# Reading a nanobody interface, one side chain at a time

The target is a SnoaL-like domain-containing protein from Bordetella, or possibly just one domain of it. The site lies mostly on β-strands and spills into neighbouring loops, mixing hydrophobic side chains with charged and polar ones. The binder is a nanobody, a single antibody domain with the binding loops CDR1, CDR2 and CDR3.

Target sequence: MQADTITLCTNQWLRMYRCLDMRDYDGLLATLGEEVVWLRQGQRLQGRAAVRQALAQRSPTMRIHHLLTNVMAQDGDDRRCRLAAYMLVVRHEPGRELAGPAPLAGIESVRSTYADFAWQDGQWRIMGLHSDDISFQA

Starting nanobody: EVKLVESGGGLVQPGGSLRLSCAASGSLSDFFLIGWYRQTPGKQRDLVADILLSGGALYGDSVKGRFTISRDNTKNTVYLQMNSLKPEDTAVYYCYGLTLEGKKYWGQGTQVTVSS

Backbone model:
Amino acid sequence: MQADTITLCTNQWLRMYRCLDMRDYDGLLATLGEEVVWLRQGQRLQGRAAVRQALAQRSPTMRIHHLLTNVMAQDGDDRRCRLAAYMLVVRHEPGRELAGPAPLAGIESVRSTYADFAWQDGQWRIMGLHSDDISFQA
Amino acid sequence: EVKLVESGGGLVQPGGSLRLSCAASGSLSDFFLIGWYRQTPGKQRDLVADILLSGGALYGDSVKGRFTISRDNTKNTVYLQMNSLKPEDTAVYYCYGLTLEGKKYWGQGTQVTVSS
Repeated sequence: MQADTITLCTNQWLRMYRCLDMRDYDGLLATLGEEVVWLRQGQRLQGRAAVRQALAQRSPTMRIHHLLTNVMAQDGDDRRCRLAAYMLVVRHEPGRELAGPAPLAGIESVRSTYADFAWQDGQWRIMGLHSDDISFQA
Repeated sequence: EVKLVESGGGLVQPGGSLRLSCAASGSLSDFFLIGWYRQTPGKQRDLVADILLSGGALYGDSVKGRFTISRDNTKNTVYLQMNSLKPEDTAVYYCYGLTLEGKKYWGQGTQVTVSS
């Protein structure tokens, strides 16, 4: 697997989580293939419509950052790529709009997370997402 | 051309076990998701279990703890191990796959009947 494939897929994965954290759901959906499958919070979300519907339930006041680290290629070729990472979550839910920084209570959770990518229409798109059970929890 | 072919269905007594197989005619790695649905007459197909290329699996609520999905890439086959079978598990079981190009494939189905 070529090094530029790993770099491009990693960037798409980081873009997806940045969009999630910023509640840019149109930007998030643009990183996904139409037939994406996301195993999220015990649910199977299949297709962009199912993802959009699930994300509409997220708190509008939550401050959250998903930090991907230790990204490693597991498998791939010129048409597919499989990456693993640790995901750290920092989160605060005030139940209201904050004007400034949220309190930092540390890392809420750490878990292994995985993404499957396919080359589609001139770009790498996320086709599969899932995570292991939480390894560390505050 | 990619085809999915189910096998391993049959008649079994309540409490018994069966193992279903789904063989892919091409490469199993052409699919990023493969799994099993089941259907009783007059009803929609229900998810039984599926598995991502990366190994993540999901089970329908009625089969959790009793069924296990697994894959064997050397045989281009996905297995559904069904234990503690109940009459409610009687259905046609369909293999389902989703390719990297986003194409959907269904097998022809295999009958599982749980009855004395």

Numbering runs sequentially along each chain, without an antibody scheme. Every structure and every effect on binding here comes from computation, not experiment.

At the start, the nanobody's CDR1 rests on the target's V37 and M127, CDR2 spans L39, R44, D116 and H130, and CDR3 reaches E35, R79 and Q120. All substitutions are in the nanobody. Each variant is built on, and compared with, the best design so far, called the reference.

## D50W

Should we expect D50W to boost binding? No, expect a steep decline. D50, in CDR2, lies against the target's R44 and forms a salt bridge with it. Tryptophan removes the negative charge and adds a bulky ring, either of which could upset that pairing. The variant yields no reliable pose, so its new contacts are unknown.

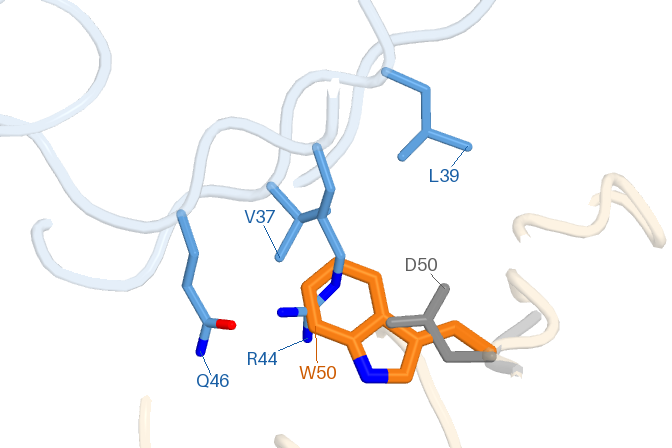
D50W laid onto the earlier pose near target V37, L39, R44 and Q46, with the old side chain gray, the new one orange and target residues blue. Here and below, any dashes link polar atoms that lie close in one sampled model; the text follows the consensus of the predictions, so the two can differ.

## L33M

If we make L33M, do we lose affinity? Yes, predicted affinity falls. L33, in CDR1, touches the target's V37. Methionine is also hydrophobic, but its longer, floppier chain may fit less neatly. That remains a guess, because the model cannot place this variant with confidence either.

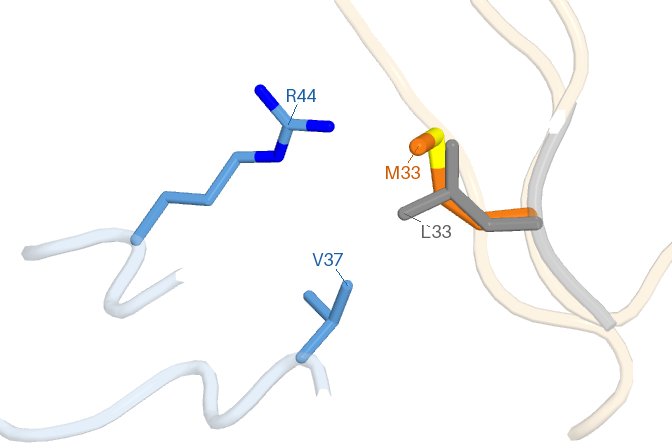
L33M with target V37 and R44.

## L58F

Briefly, what does L58F do to binding? It is predicted to improve it greatly. In CDR2, leucine and phenylalanine both sit against the target's L39, Q43 and R44. A broad, flat ring plausibly covers this patch better, and aromatic faces pair well with arginine.

The gain comes even though the nanobody's L33 leaves V37 and its Y37 loses a hydrogen bond to R44. This variant becomes the reference.

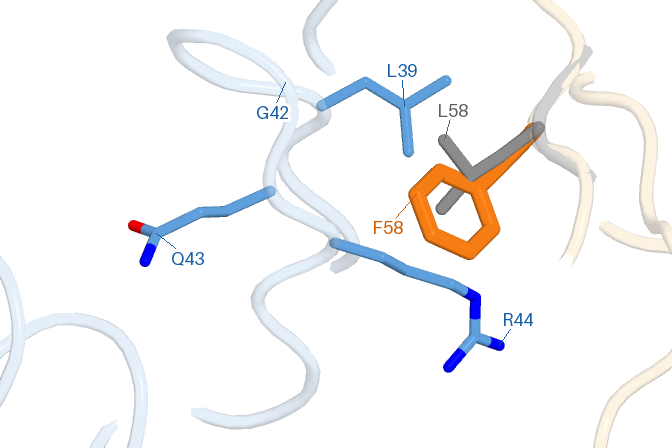
L58F with target L39, G42, Q43 and R44.

## L52M and F58I

Do L52M and F58I together make a better or a worse binder? A much worse one, the model says. In CDR2, M52 keeps leucine's contacts with the target's V37, L39 and H130 and adds G128, while I58 touches the same residues as the ring it replaces.

Nearby, hydrogen bonds from the nanobody's S54 to D116 and from G56 to H130 disappear. Losing the ring and disturbing the loop could both matter, but the two substitutions cannot be judged separately.

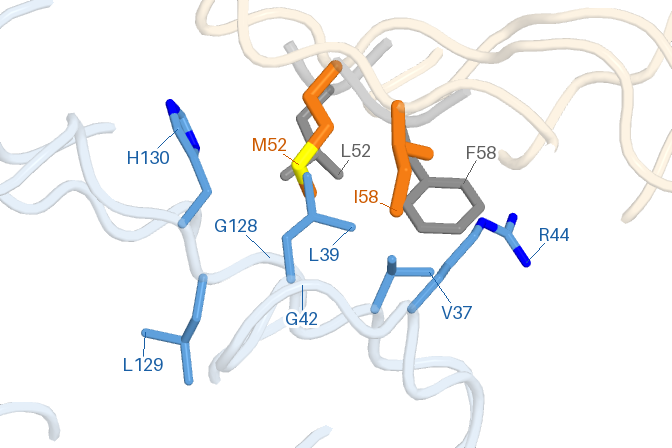
L52M and F58I with target V37, L39, R44, G128 and H130.

## L52R and F58Y

Is L52R with F58Y a favourable change for binding? No, it is predicted to be strongly unfavourable. R52 hydrogen-bonds to the target's H130 and still touches L39, but gives up V37. Y58 holds on to L39 and R44 but loses Q43.

The nanobody's S54 also loses its hydrogen bonds to D116 and H130. A charge in leucine's greasy spot is a likely cost, though tyrosine may share the blame.

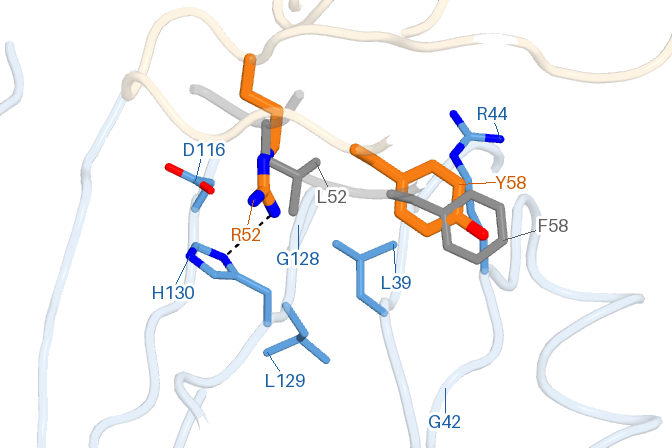
L52R and F58Y with target L39, R44, D116 and H130.

## G56E

Is G56E likely to strengthen binding? No, a large drop is predicted. G56, in CDR2, uses its backbone to hydrogen-bond to the target's H130. Glutamate leans on H130 without that bond and brings its negative charge close to the target's D132.

The nanobody's S54 loses its bond to D116 too. Glycine allows backbone shapes that other residues resist, so the loop may depend on it.

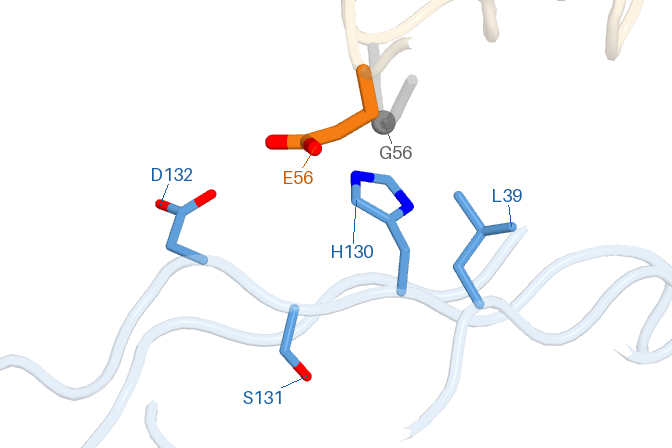
G56E with target L39, H130, S131 and D132.

## S54R

Does S54R cost us affinity? Yes, modelled affinity falls sharply. The small hydroxyl of S54, in CDR2, hydrogen-bonds to the target's D116 and H130. Arginine reaches elsewhere, forming a salt bridge with D75 and a backbone hydrogen bond to R82. These attractive contacts apparently cannot replace the short-range bonds that serine makes.

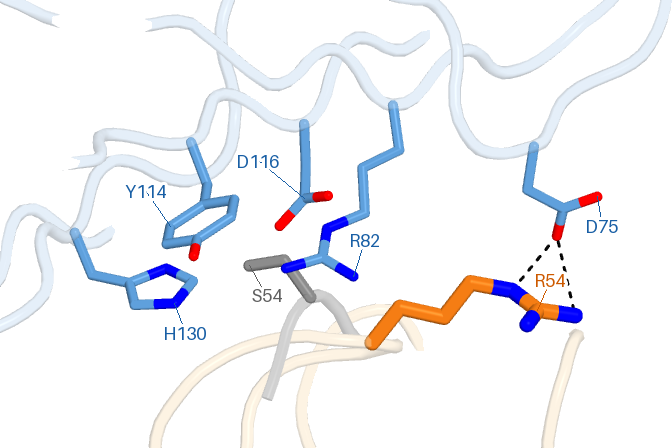
S54R with target D75, R82, Y114, D116 and H130.

## T99S

In short, how does T99S affect binding? It improves it in the prediction. This CDR3 position only grazes the target's M127, as threonine or as serine, so direct contacts do not explain the gain.

Elsewhere, the nanobody's L33 regains V37, S54 adds a backbone hydrogen bond to D116, and L100 meets R79. Removing a methyl group may let the loops settle differently. T99S joins L58F in the reference.

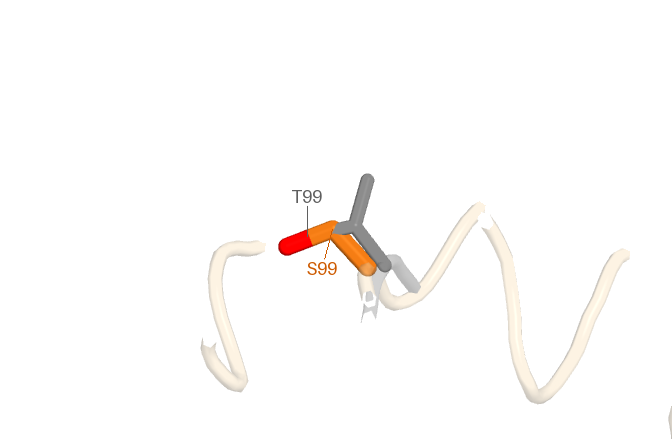
T99S, with no target residue close enough to be drawn.

## S54Y

Does S54Y leave us with a better or a worse binder? A far worse one, by the computation. Tyrosine lies against the target's D75, R82 and D116 and hydrogen-bonds to R80 and R82, but serine's bonds to D116 and H130 are gone.

The nanobody's L52 also comes away from V37 and L39. Tyrosine still offers a hydroxyl, but probably holds it too far from the backbone to do the same job.

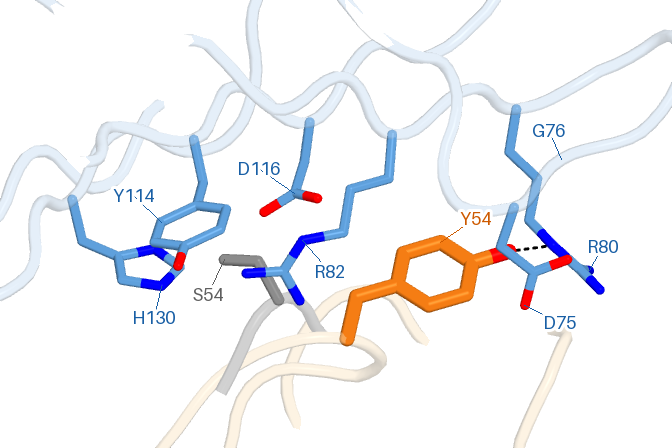
S54Y with target D75, R80, R82, D116 and H130.

## G56L

Would G56L be favourable for binding? No, it is expected to be unfavourable. Leucine touches the target's L39 and H130 but loses glycine's backbone hydrogen bond, and the nanobody's L33 and L52 both leave V37. Since an uncharged side chain also fares worse here, repulsion is unlikely to be the whole story of G56E.

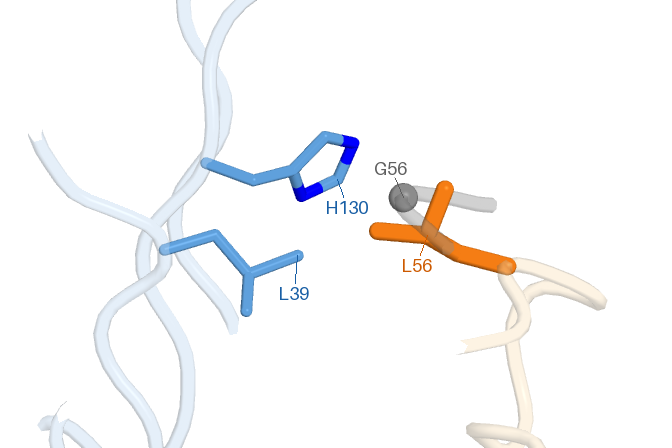
G56L with target L39 and H130.

## F32Y and S54Y

Should we expect a boost from F32Y with S54Y? No, expect binding to weaken greatly. In the reference, CDR1's F32 rests on the target's D116, F117, A118 and M127. Y32 keeps D116 and M127, and hydrogen-bonds to the backbone of V37, M127 and G128.

Y54 again trades serine's bonds for contacts around D75, R80 and R82. S54Y alone already causes a large predicted loss, so this pair says little about F32Y.

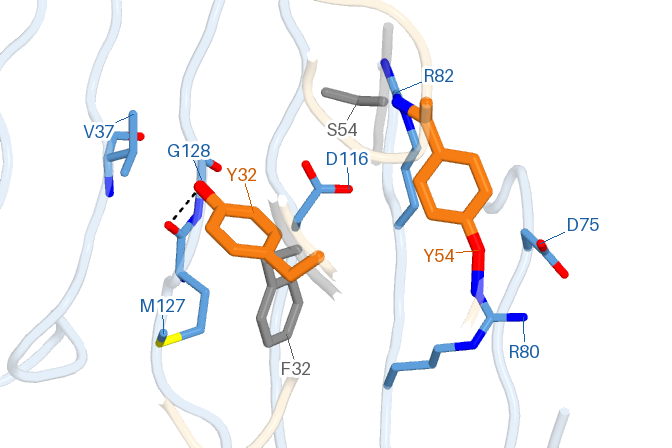
F32Y and S54Y with target V37, D75, R80, R82, D116, M127 and G128.

## F32Y and G102S

If we make F32Y and G102S, do we lose affinity? No, we are predicted to gain it. Y32 gives up phenylalanine's contacts with the target's D116, F117 and A118, stays on M127, and hydrogen-bonds to the backbone of E35. In CDR3, G102 merely brushes the target, whereas S102 sits against E35 and hydrogen-bonds to Q120.

Each new hydroxyl finds a partner, which may explain the gain, though neither substitution can be credited alone. Both enter the reference.

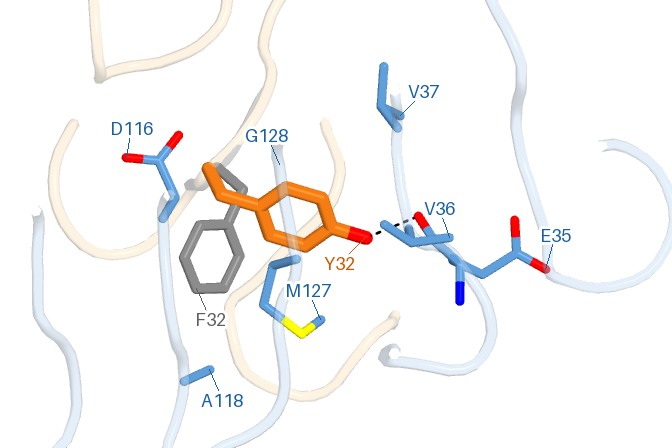
F32Y with target E35, V37, D116, A118 and M127.

## G56E and L98V

Briefly, what do G56E and L98V do to binding? They impair it in the model. E56 loses glycine's backbone bond and hardly reaches the target's H130. In CDR3, L98 only skims E35, V37 and Q46, while V98 makes firmer contact with E35.

The nanobody's Y32 switches its hydrogen bond from E35 to D116, and L33 leaves V37. Given its earlier result, G56E is the likelier cause.

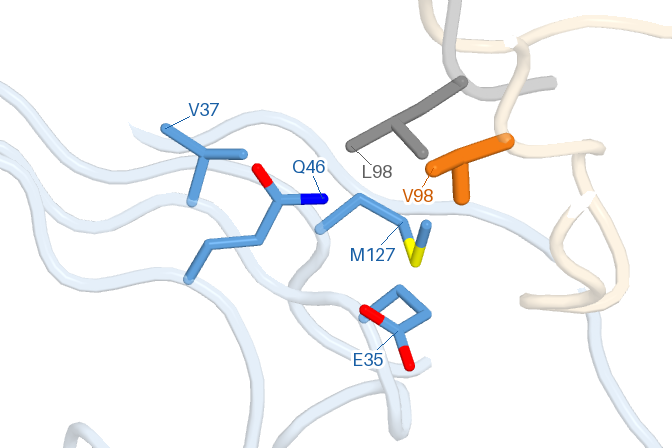
L98V with target E35, V37, Q46 and M127.

## G56E alone

Does G56E by itself turn this reference into a better or a worse binder? A worse one, according to the prediction. This time glutamate forms a salt bridge with the target's R82 and a hydrogen bond to H130, but glycine's backbone bond is still lost.

CDR1 shifts as before, with Y32 leaving E35 and L33 leaving V37. Even a well-paired charge seems unable to make up for the glycine.

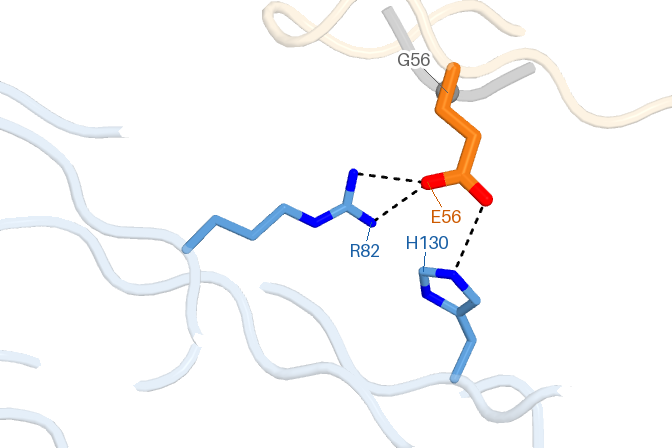
G56E with target R82 and H130, the old binder laid onto the new pose.

## S54Y alone

Is S54Y favourable for binding now that Y32 and S102 are present? No, the model finds it highly unfavourable. Y54 again lies along the target's D75, R82 and D116, bonding to R80 and R82 in place of D116 and H130. The nanobody's Y32 also loses its bond to E35. The preference for serine appears to hold in this setting too.

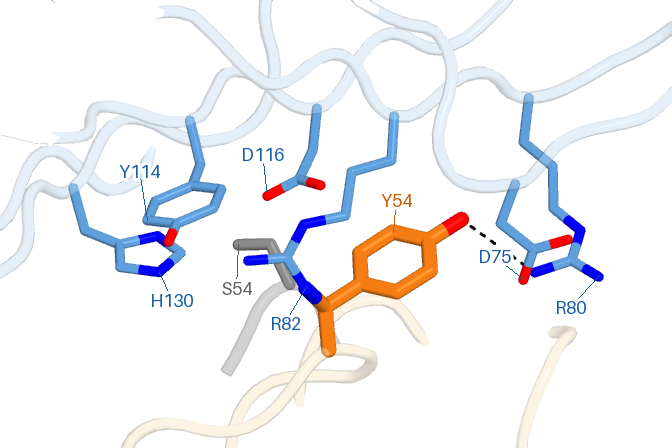
S54Y with target D75, R80, R82, D116 and H130.

## S54Y and L98V

Can we expect S54Y with L98V to boost binding? No, expect a decline. Y54 meets the target's D75, R82 and D116 without serine's hydrogen bonds, and V98 settles against E35, which leucine only skims.

The predicted loss is milder than with S54Y alone, so valine may soften it. L98V is never tried by itself, however, and the reference stands.

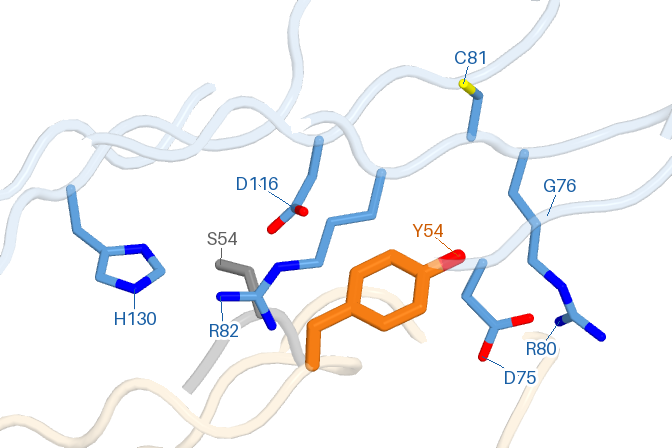
S54Y with target D75, R80, R82, D116 and H130.

## The resulting design

The best design carries F32Y, L58F, T99S and G102S. It is predicted to bind far better than the starting nanobody, with a confidently modelled interface.

Final nanobody: EVKLVESGGGLVQPGGSLRLSCAASGSLSDFYLIGWYRQTPGKQRDLVADILLSGGAFYGDSVKGRFTISRDNTKNTVYLQMNSLKPEDTAVYYCYGLSLESKKYWGQGTQVTVSS

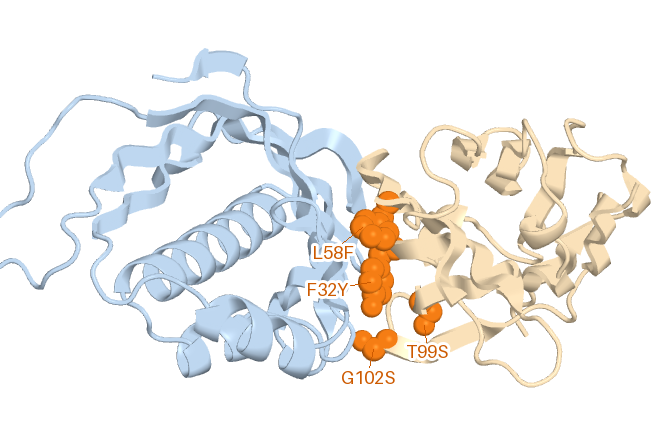
The whole final complex, with the target pale blue, the binder pale orange and side chains that differ from the start shown as orange spheres.

## What this target wants

The predictions favor a CDR2 that combines hydrophobic cover with small, well-placed residues. That means phenylalanine at 58 over the target's L39, Q43 and R44, aspartate at 50 paired with R44, serine at 54 bonding to D116 and H130, and glycine at 56 offering its backbone to H130. Leucine at 33 suits the target's V37. So does leucine at 52, although its replacements are tested only in pairs.

In the other loops, the predictions favor serine at 99, and tyrosine at 32 together with serine at 102, which bond to the target's E35 and Q120 respectively. The nanobody's D30, Y96, L100 and K104 also hold the target in the final model, but are never varied.

The models argue against tryptophan at 50, methionine at 33, large side chains at 54, and replacing the glycine at 56. At 54 and 56, even a new salt bridge comes with weaker predicted binding, so check what a substitution displaces as well as what it adds.